Design review of a nanobody against a Streptomyces PqqD family protein

The target is a PqqD family protein from Streptomyces, possibly a single domain of it: MFYRISEDLVWIAEEGEVRMYDAASGEFRTLNSTAAEVWPLLAEGATTEAICTEMARRYAPEDPDWGAQVAQDVRTFLAGLAEEGIVTEEEQSVAAEGAS

The starting nanobody, numbered sequentially rather than by an antibody scheme, is: QVQLVETGGGLVQAGGSLRLSCAASGRHFSRYTMAWFRQAPGTEREFVALIDFDGSTYYADSVKGRFVISRDNDKNMAYLQMNSLKSEDTAIYYCGARLLNLYTSLKQLRKSAYWGQGTQVTVSS

Backbone model:
Amino acid sequence: MFYRISEDLVWIAEEGEVRMYDAASGEFRTLNSTAAEVWPLLAEGATTEAICTEMARRYAPEDPDWGAQVAQDVRTFLAGLAEEGIVTEEEQSVAAEGAS
Amino acid sequence: QVQLVETGGGLVQAGGSLRLSCAASGRHFSRYTMAWFRQAPGTEREFVALIDFDGSTYYADSVKGRFVISRDNDKNMAYLQMNSLKSEDTAIYYCGARLLNLYTSLKQLRKSAYWGQGTQVTVSS
């Protein structure tokens, strides 16, 4: 599972922020702090699991229970982006994988 | 899991002041966005103020200039100083928490935050 950025979204990541313009809605948004750390991982095409693992590594490196909480809250954030139309949840086609 | 308990509500005359407190339990309080929402009978929970874990603050237009949100990470406390109170401020006030500023909108914050049980504020004329 991963998230694909909406084709109508224009964004710039700079100085710990991600500034966004959604051309379809005309809305501007800014991600900062931890949310701005998640976005580049998503934009590089990382899976949801990979994003959660990396954020738990950054914020809870020696605390598995806290790491699980960080991971869950990252998943909730990504689902929120999808609800807002900023991204779309995707998974690889089984047909493309099953050709092997 | 963070657990939250609000205190400091009560009855106050219009024009008066109250200070609400939110005691948080659990580890890593300093990593949470803390927020206050309020709910009058027959309405949805309405955003009042928030303070991100980096200390940035945001206010609803209806309370801006009258209310001040703050936090004390050493005591695991968030506060809402309410000044110049009006009858329209009468509501149950809820303290909420969201990890690492991980929200995209106030709507998402309301849906995904951990909430306390609330404290009643009543402003009489």

All structures and binding outcomes here come from computation, with no experimental measurement behind them.

Round 1 introduces S105Y into CDR3 of the starting design and produces a predicted loss in binding. The original serine hydrogen bonds to E84 on a target helix, while the tyrosine variant cannot be placed on the target with confidence. Tyrosine keeps a hydroxyl but holds it much farther out on a rigid ring, so poor fit is a plausible cause. The starting design remains the parent, the best design so far and the one each round builds on.

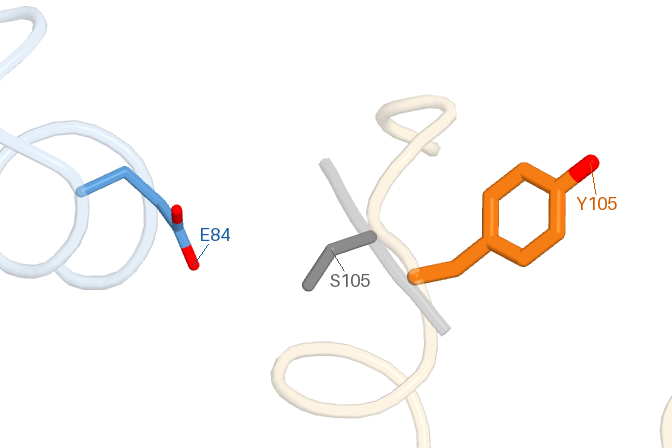
S105Y is shown beside target E84, with the old side chain gray, the new one orange and target residues blue. Throughout, dashed lines are the polar contacts of just the one model drawn; the description keeps to bonds found in a majority of the models.

In round 2, the modelled interaction of the R31Y variant gains strength over the parent. The CDR1 arginine lies against target W66, and tyrosine keeps that contact while also reaching target Y59. A flat ring probably suits these two aromatic residues better than a flexible, charged chain does. Elsewhere, binder F53 now rests on target S33, and binder N101 gains hydrogen bonds to the backbone of target T34 and A35. R31Y is carried forward.

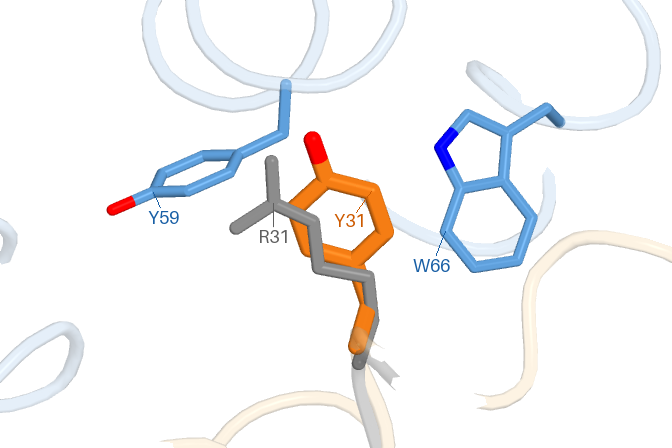
R31Y is shown with target Y59 and W66.

Round 3 tests L99Y in CDR3, and predicted affinity is reduced. The leucine sits against target W66, Q69, V70 and D73, along one face of a helix. The variant yields no reliable bound structure, so its contacts are unknown, but a site enclosed by these residues may lack room for a longer, rigid ring. L99 stays.

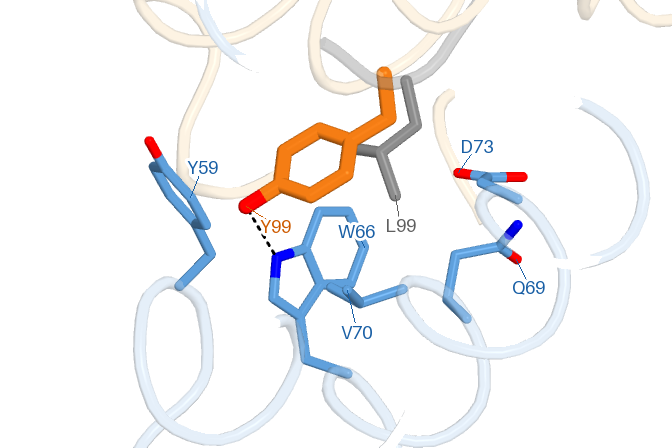
L99Y is shown with target Y59, W66, Q69, V70 and D73.

With Y31I+S105K+K111Y in round 4, predicted affinity is about flat. Isoleucine still covers target Y59 and W66. Position 105 exchanges its hydrogen bond to target E84 for a glancing contact with target E27, and position 111 gives up its salt bridge to target E83 with nothing steady in return. The nanobody also shifts: its R98 leaves target D73, its L99 gains target N32 and T34, and its L100 reaches target A35. These gains and losses may cancel, and the parent is kept.

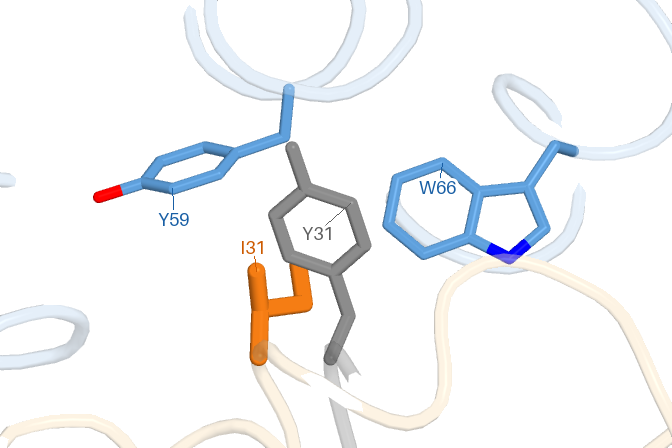
Y31I is shown with target Y59 and W66.

Introduced into the binder in round 5, L102H gives a weaker expected affinity. This CDR3 leucine fills a largely nonpolar patch formed by target T34, D73, V74 and F77. No dependable pose emerges with histidine. The likely difficulty is burying a polar ring against valine and phenylalanine, where its nitrogens would find few partners. L102 stays.

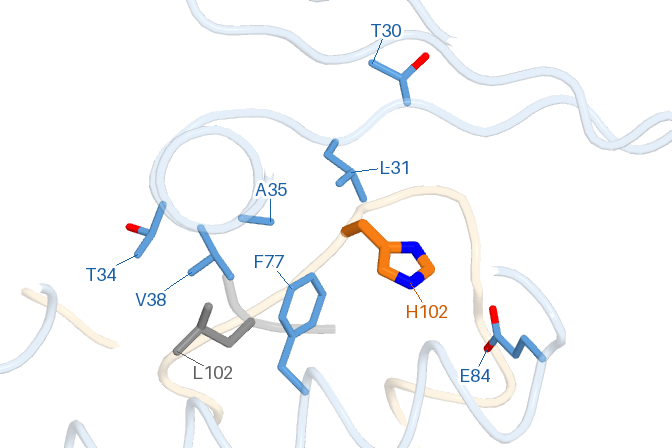
L102H is laid onto the earlier design's pose, with target residues including T34, V38 and F77.

Round 6 puts Y31L+N101Y+L102E into the parent and produces a loss in computed binding. Leucine at binder position 31 only grazes target Y59 and W66. Tyrosine at 101 bonds to target N32 through its backbone, but loses the asparagine's hydrogen bonds to target T34 and A35. The pose shifts much as in round 4, and binder E102 lands on target R29 and L31, forming a salt bridge with R29 but sitting close to the like charge of target E84. That repulsion and the thinner aromatic contact could both contribute, and none of the replacements is kept.

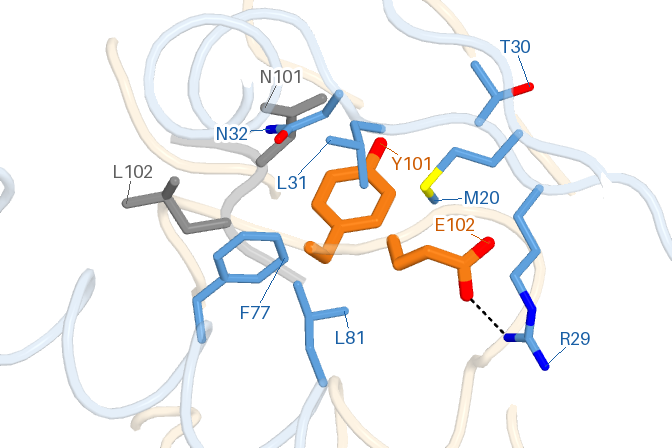
L102E and N101Y are shown with the old binder laid onto the new pose, near target R29, L31, N32 and F77.

In round 7, the T104G variant makes a stronger predicted interaction than the parent. The CDR3 threonine lies on target F77 and L81 and hydrogen bonds to target E84, whereas glycine merely brushes target E27 and R29. The nanobody moves, so that its L99 backbone bonds to target N32 and its L100 reaches target A35, while its R98 and F53 lose contacts with target D73 and S33 respectively. In this pose, binder N101 and Y103 pair backbone to backbone with target N32 and T30.

Glycine offers no side chain, so the benefit presumably comes from letting the loop settle along the target's strand edge. Similar shifts bring no gain in rounds 4 and 6, so movement alone is not enough. T104G is carried forward.

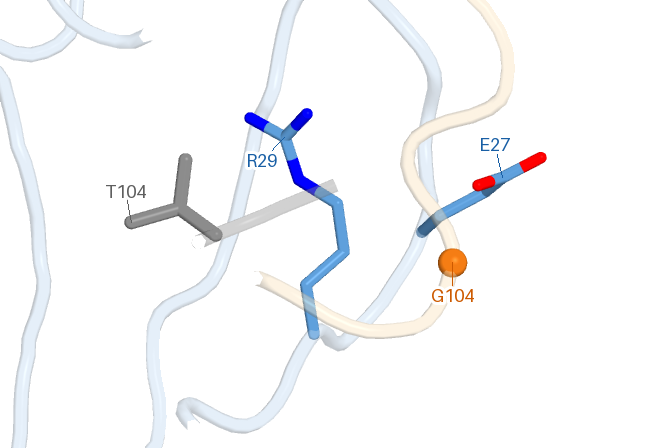
T104G is shown with the old binder laid onto the new pose, near target E27 and R29.

After N101S+Y103R+Q108N in round 8, predicted affinity is essentially unchanged. Binder positions 101 and 103 retain their backbone bonds to target N32 and T30, although arginine lacks the tyrosine's packing there. Position 108 leaves target F77 and G80 and bonds through its backbone to target E84. Main-chain hydrogen bonds can survive a change of side chain, which may explain the tolerance. The parent stands.

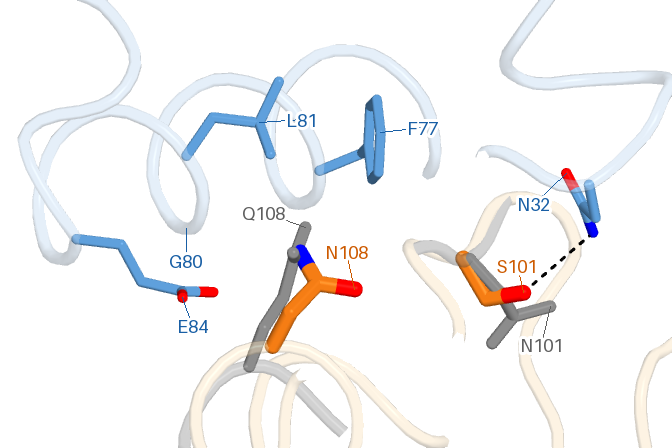
N101S and Q108N are shown with target N32, F77, G80, L81 and E84.

With R27Y+Y32R+F53Y in round 9, computed affinity goes down. Binder position 27 trades its salt bridge with target D63 for contact with target W66. Binder position 32 stays on W66 and turns a hydrogen bond with target D73 into a salt bridge, while position 53 in CDR2 remains marginal. The binder's Q1 also loses a backbone bond to target Q69. The new charge pair may not repay the lost one, but the causes cannot be separated, and all three replacements are dropped.

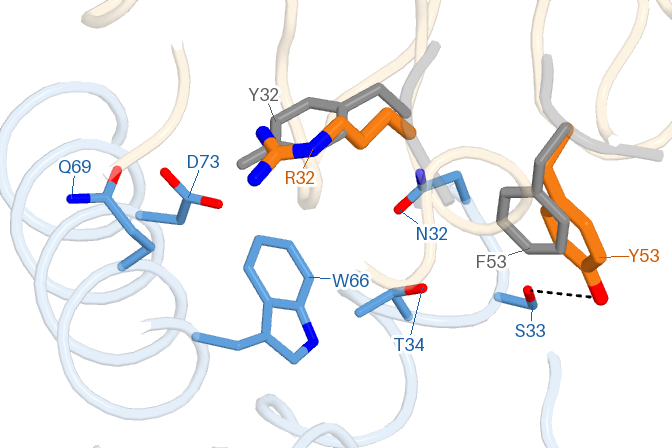
Y32R and F53Y are shown with target residues including S33, W66 and D73.

Round 10 introduces Y103R alone, and expected affinity is roughly conserved. Arginine keeps the backbone pairing with target T30 and here also packs against target T30 and N32, as tyrosine does. Binder T33 gains a hydrogen bond to target N32, while binder Q1 loses its bond to target Q69. The ring therefore seems dispensable when another long side chain takes its place. The parent keeps Y103.

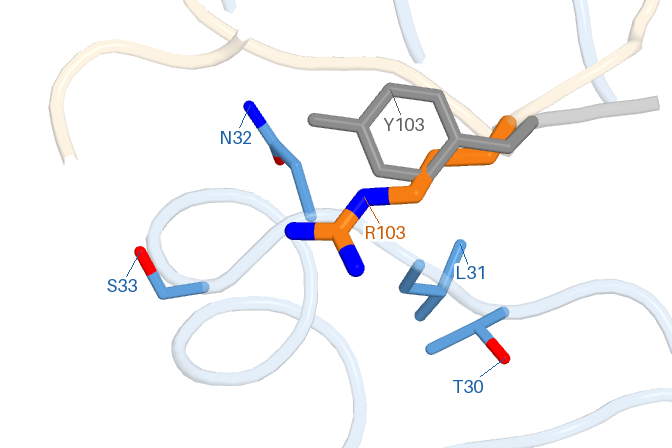
Y103R is shown with target T30, L31, N32 and S33.

Introduced on its own in round 11, Q108N produces no clear change in predicted binding. Glutamine rests on target F77 and G80, while asparagine, one carbon shorter, only skims these and target L81 and E84. That packing appears to contribute little, and the parent is unchanged.

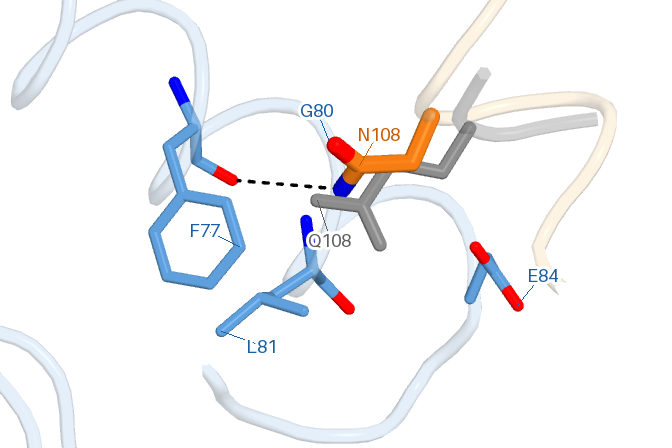
Q108N is shown with target F77, G80, L81 and E84.

In round 12, the modelled interaction of the Y103F+G104Y+K107E variant loses strength against the parent. Tyrosine at 104 packs on target G80, L81, E84 and I86 and hydrogen bonds to G80 and E84. However, binder F103 no longer pairs with target T30, and binder E107 loses the lysine's faint contact with target E84. The pose moves back toward the earlier arrangement, with binder R98 returning to target D73 and binder L99 losing its bond to target N32. Bulk at 104 may pull the loop off the strand edge, though the other two replacements could share the blame. G104 and its neighbors stay as they are.

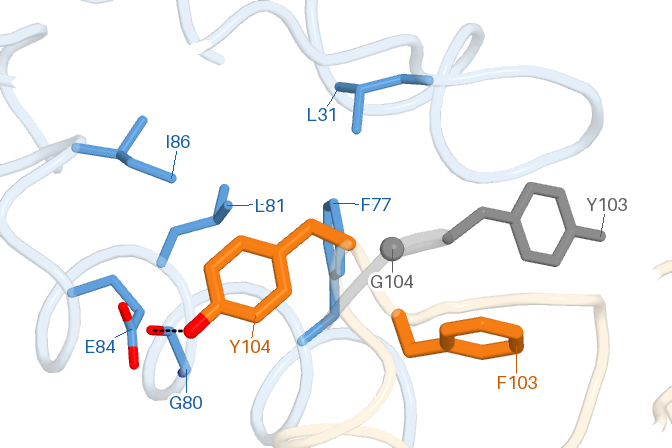
G104Y and Y103F are shown with the old binder laid onto the new pose, near target F77, G80, L81, E84 and I86.

Round 13 makes L100S, and predicted affinity is sharply reduced. In the parent, this leucine is lodged between two target helices, touching T34, A35 and V38 on one and D73, V74 and F77 on the other. The serine variant has no credible bound arrangement. A small polar side chain would leave this mostly hydrophobic pocket unfilled, which suggests that L100 is a main anchor. It is retained.

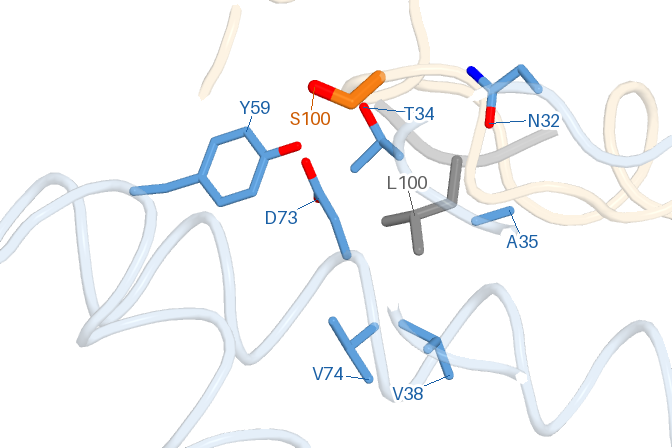
L100S is laid onto the earlier design's pose, with target residues including T34, A35, V38, D73 and V74.

With F53K+N101S+Q108N in round 14, computed affinity goes up. Lysine at 53 makes only light contact with target S33, T34 and Y59, serine at 101 preserves the bonds to target N32, and asparagine at 108 hydrogen bonds to target E84. Nearby, binder D52 gains hydrogen bonds to target S33 and binder T33 gains one to target N32, while binder Q1 lets go of target Q69.

The two CDR3 replacements are neutral alongside Y103R in round 8, which hints at a role for F53K, but that replacement is never tested alone. The added polar contacts around CDR2 may account for the gain. All three are carried forward.

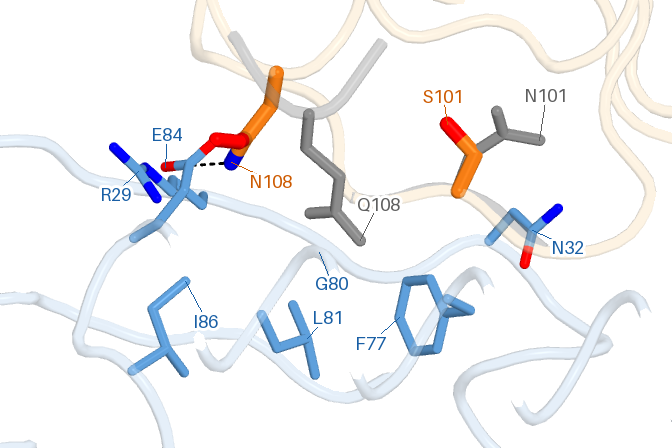
N101S and Q108N are shown with target residues including N32, F77 and E84.

Introduced into the binder in round 15, D54G+L99V+Y103K gives a compromised predicted affinity. Glycine at 54 gives up a slight contact with target S33, and binder D52 loses a hydrogen bond to that residue. Valine at 99 keeps the backbone bond to target N32 and touches target T34 and D73, but no longer reaches target W66 and V70. Lysine at 103 keeps the pairing with target T30 without the tyrosine's packing. Lost hydrophobic contact at 99 is a reasonable suspect, though it is not isolated, and the parent is kept.

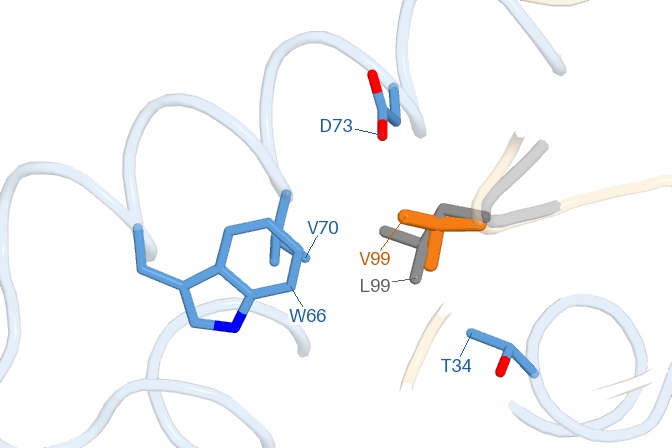
L99V is shown with target T34, W66, V70 and D73.

Round 16 introduces S101L into the parent and produces a predicted gain in binding. Leucine makes the same backbone bonds and packing contact with target N32 as serine, so the contacts do not explain the improvement. Position 101 at least appears not to need a polar side chain. S101L is carried forward.

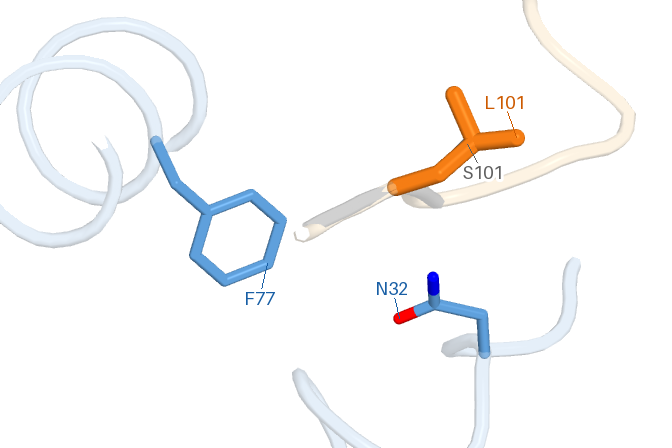
S101L is shown with target N32 and F77.

This variant is the best design overall. It carries R31Y+F53K+N101L+T104G+Q108N relative to the start, has a confidently modelled interface, and is predicted to bind far better.

Its sequence is: QVQLVETGGGLVQAGGSLRLSCAASGRHFSYYTMAWFRQAPGTEREFVALIDKDGSTYYADSVKGRFVISRDNDKNMAYLQMNSLKSEDTAIYYCGARLLLLYGSLKNLRKSAYWGQGTQVTVSS

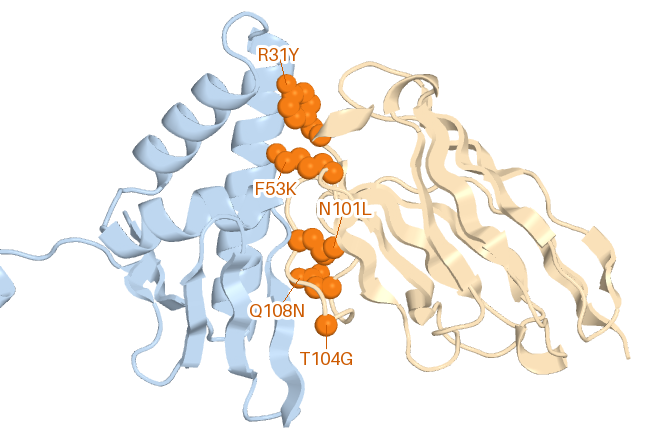
The final complex is shown with the target pale blue, the binder pale orange and the side chains that differ from the start as orange spheres.

Against this target, the predictions favor a hydrophobic CDR3 core. Binder L100 fills the pocket between the helices, L99 covers target W66, V70 and D73, and L102 ends up against target M20, R29, T30, L31 and L81. Beside them, binder positions 101 and 103 pair through their backbones with target N32 and T30. Leucine is preferred to serine at 101, tyrosine or arginine serves at 103, and glycine at 104 seems to let the loop take this shape.

Around that core, the models favor tyrosine at binder position 31 against target Y59 and W66, with binder H28 and Y32 also on W66. The rim is polar: binder T33 and D52 bond to target N32 and S33 respectively, and binder R27, K53 and K111 form salt bridges with target D63, E37 and E83, though their separate contributions are untested. The predictions argue most strongly against a small polar residue at 100. They also disfavor histidine at 102 and tyrosine at 99 or 105 and, on the weaker evidence of combined replacements, valine at 99, an acid at 102 and bulk at 104.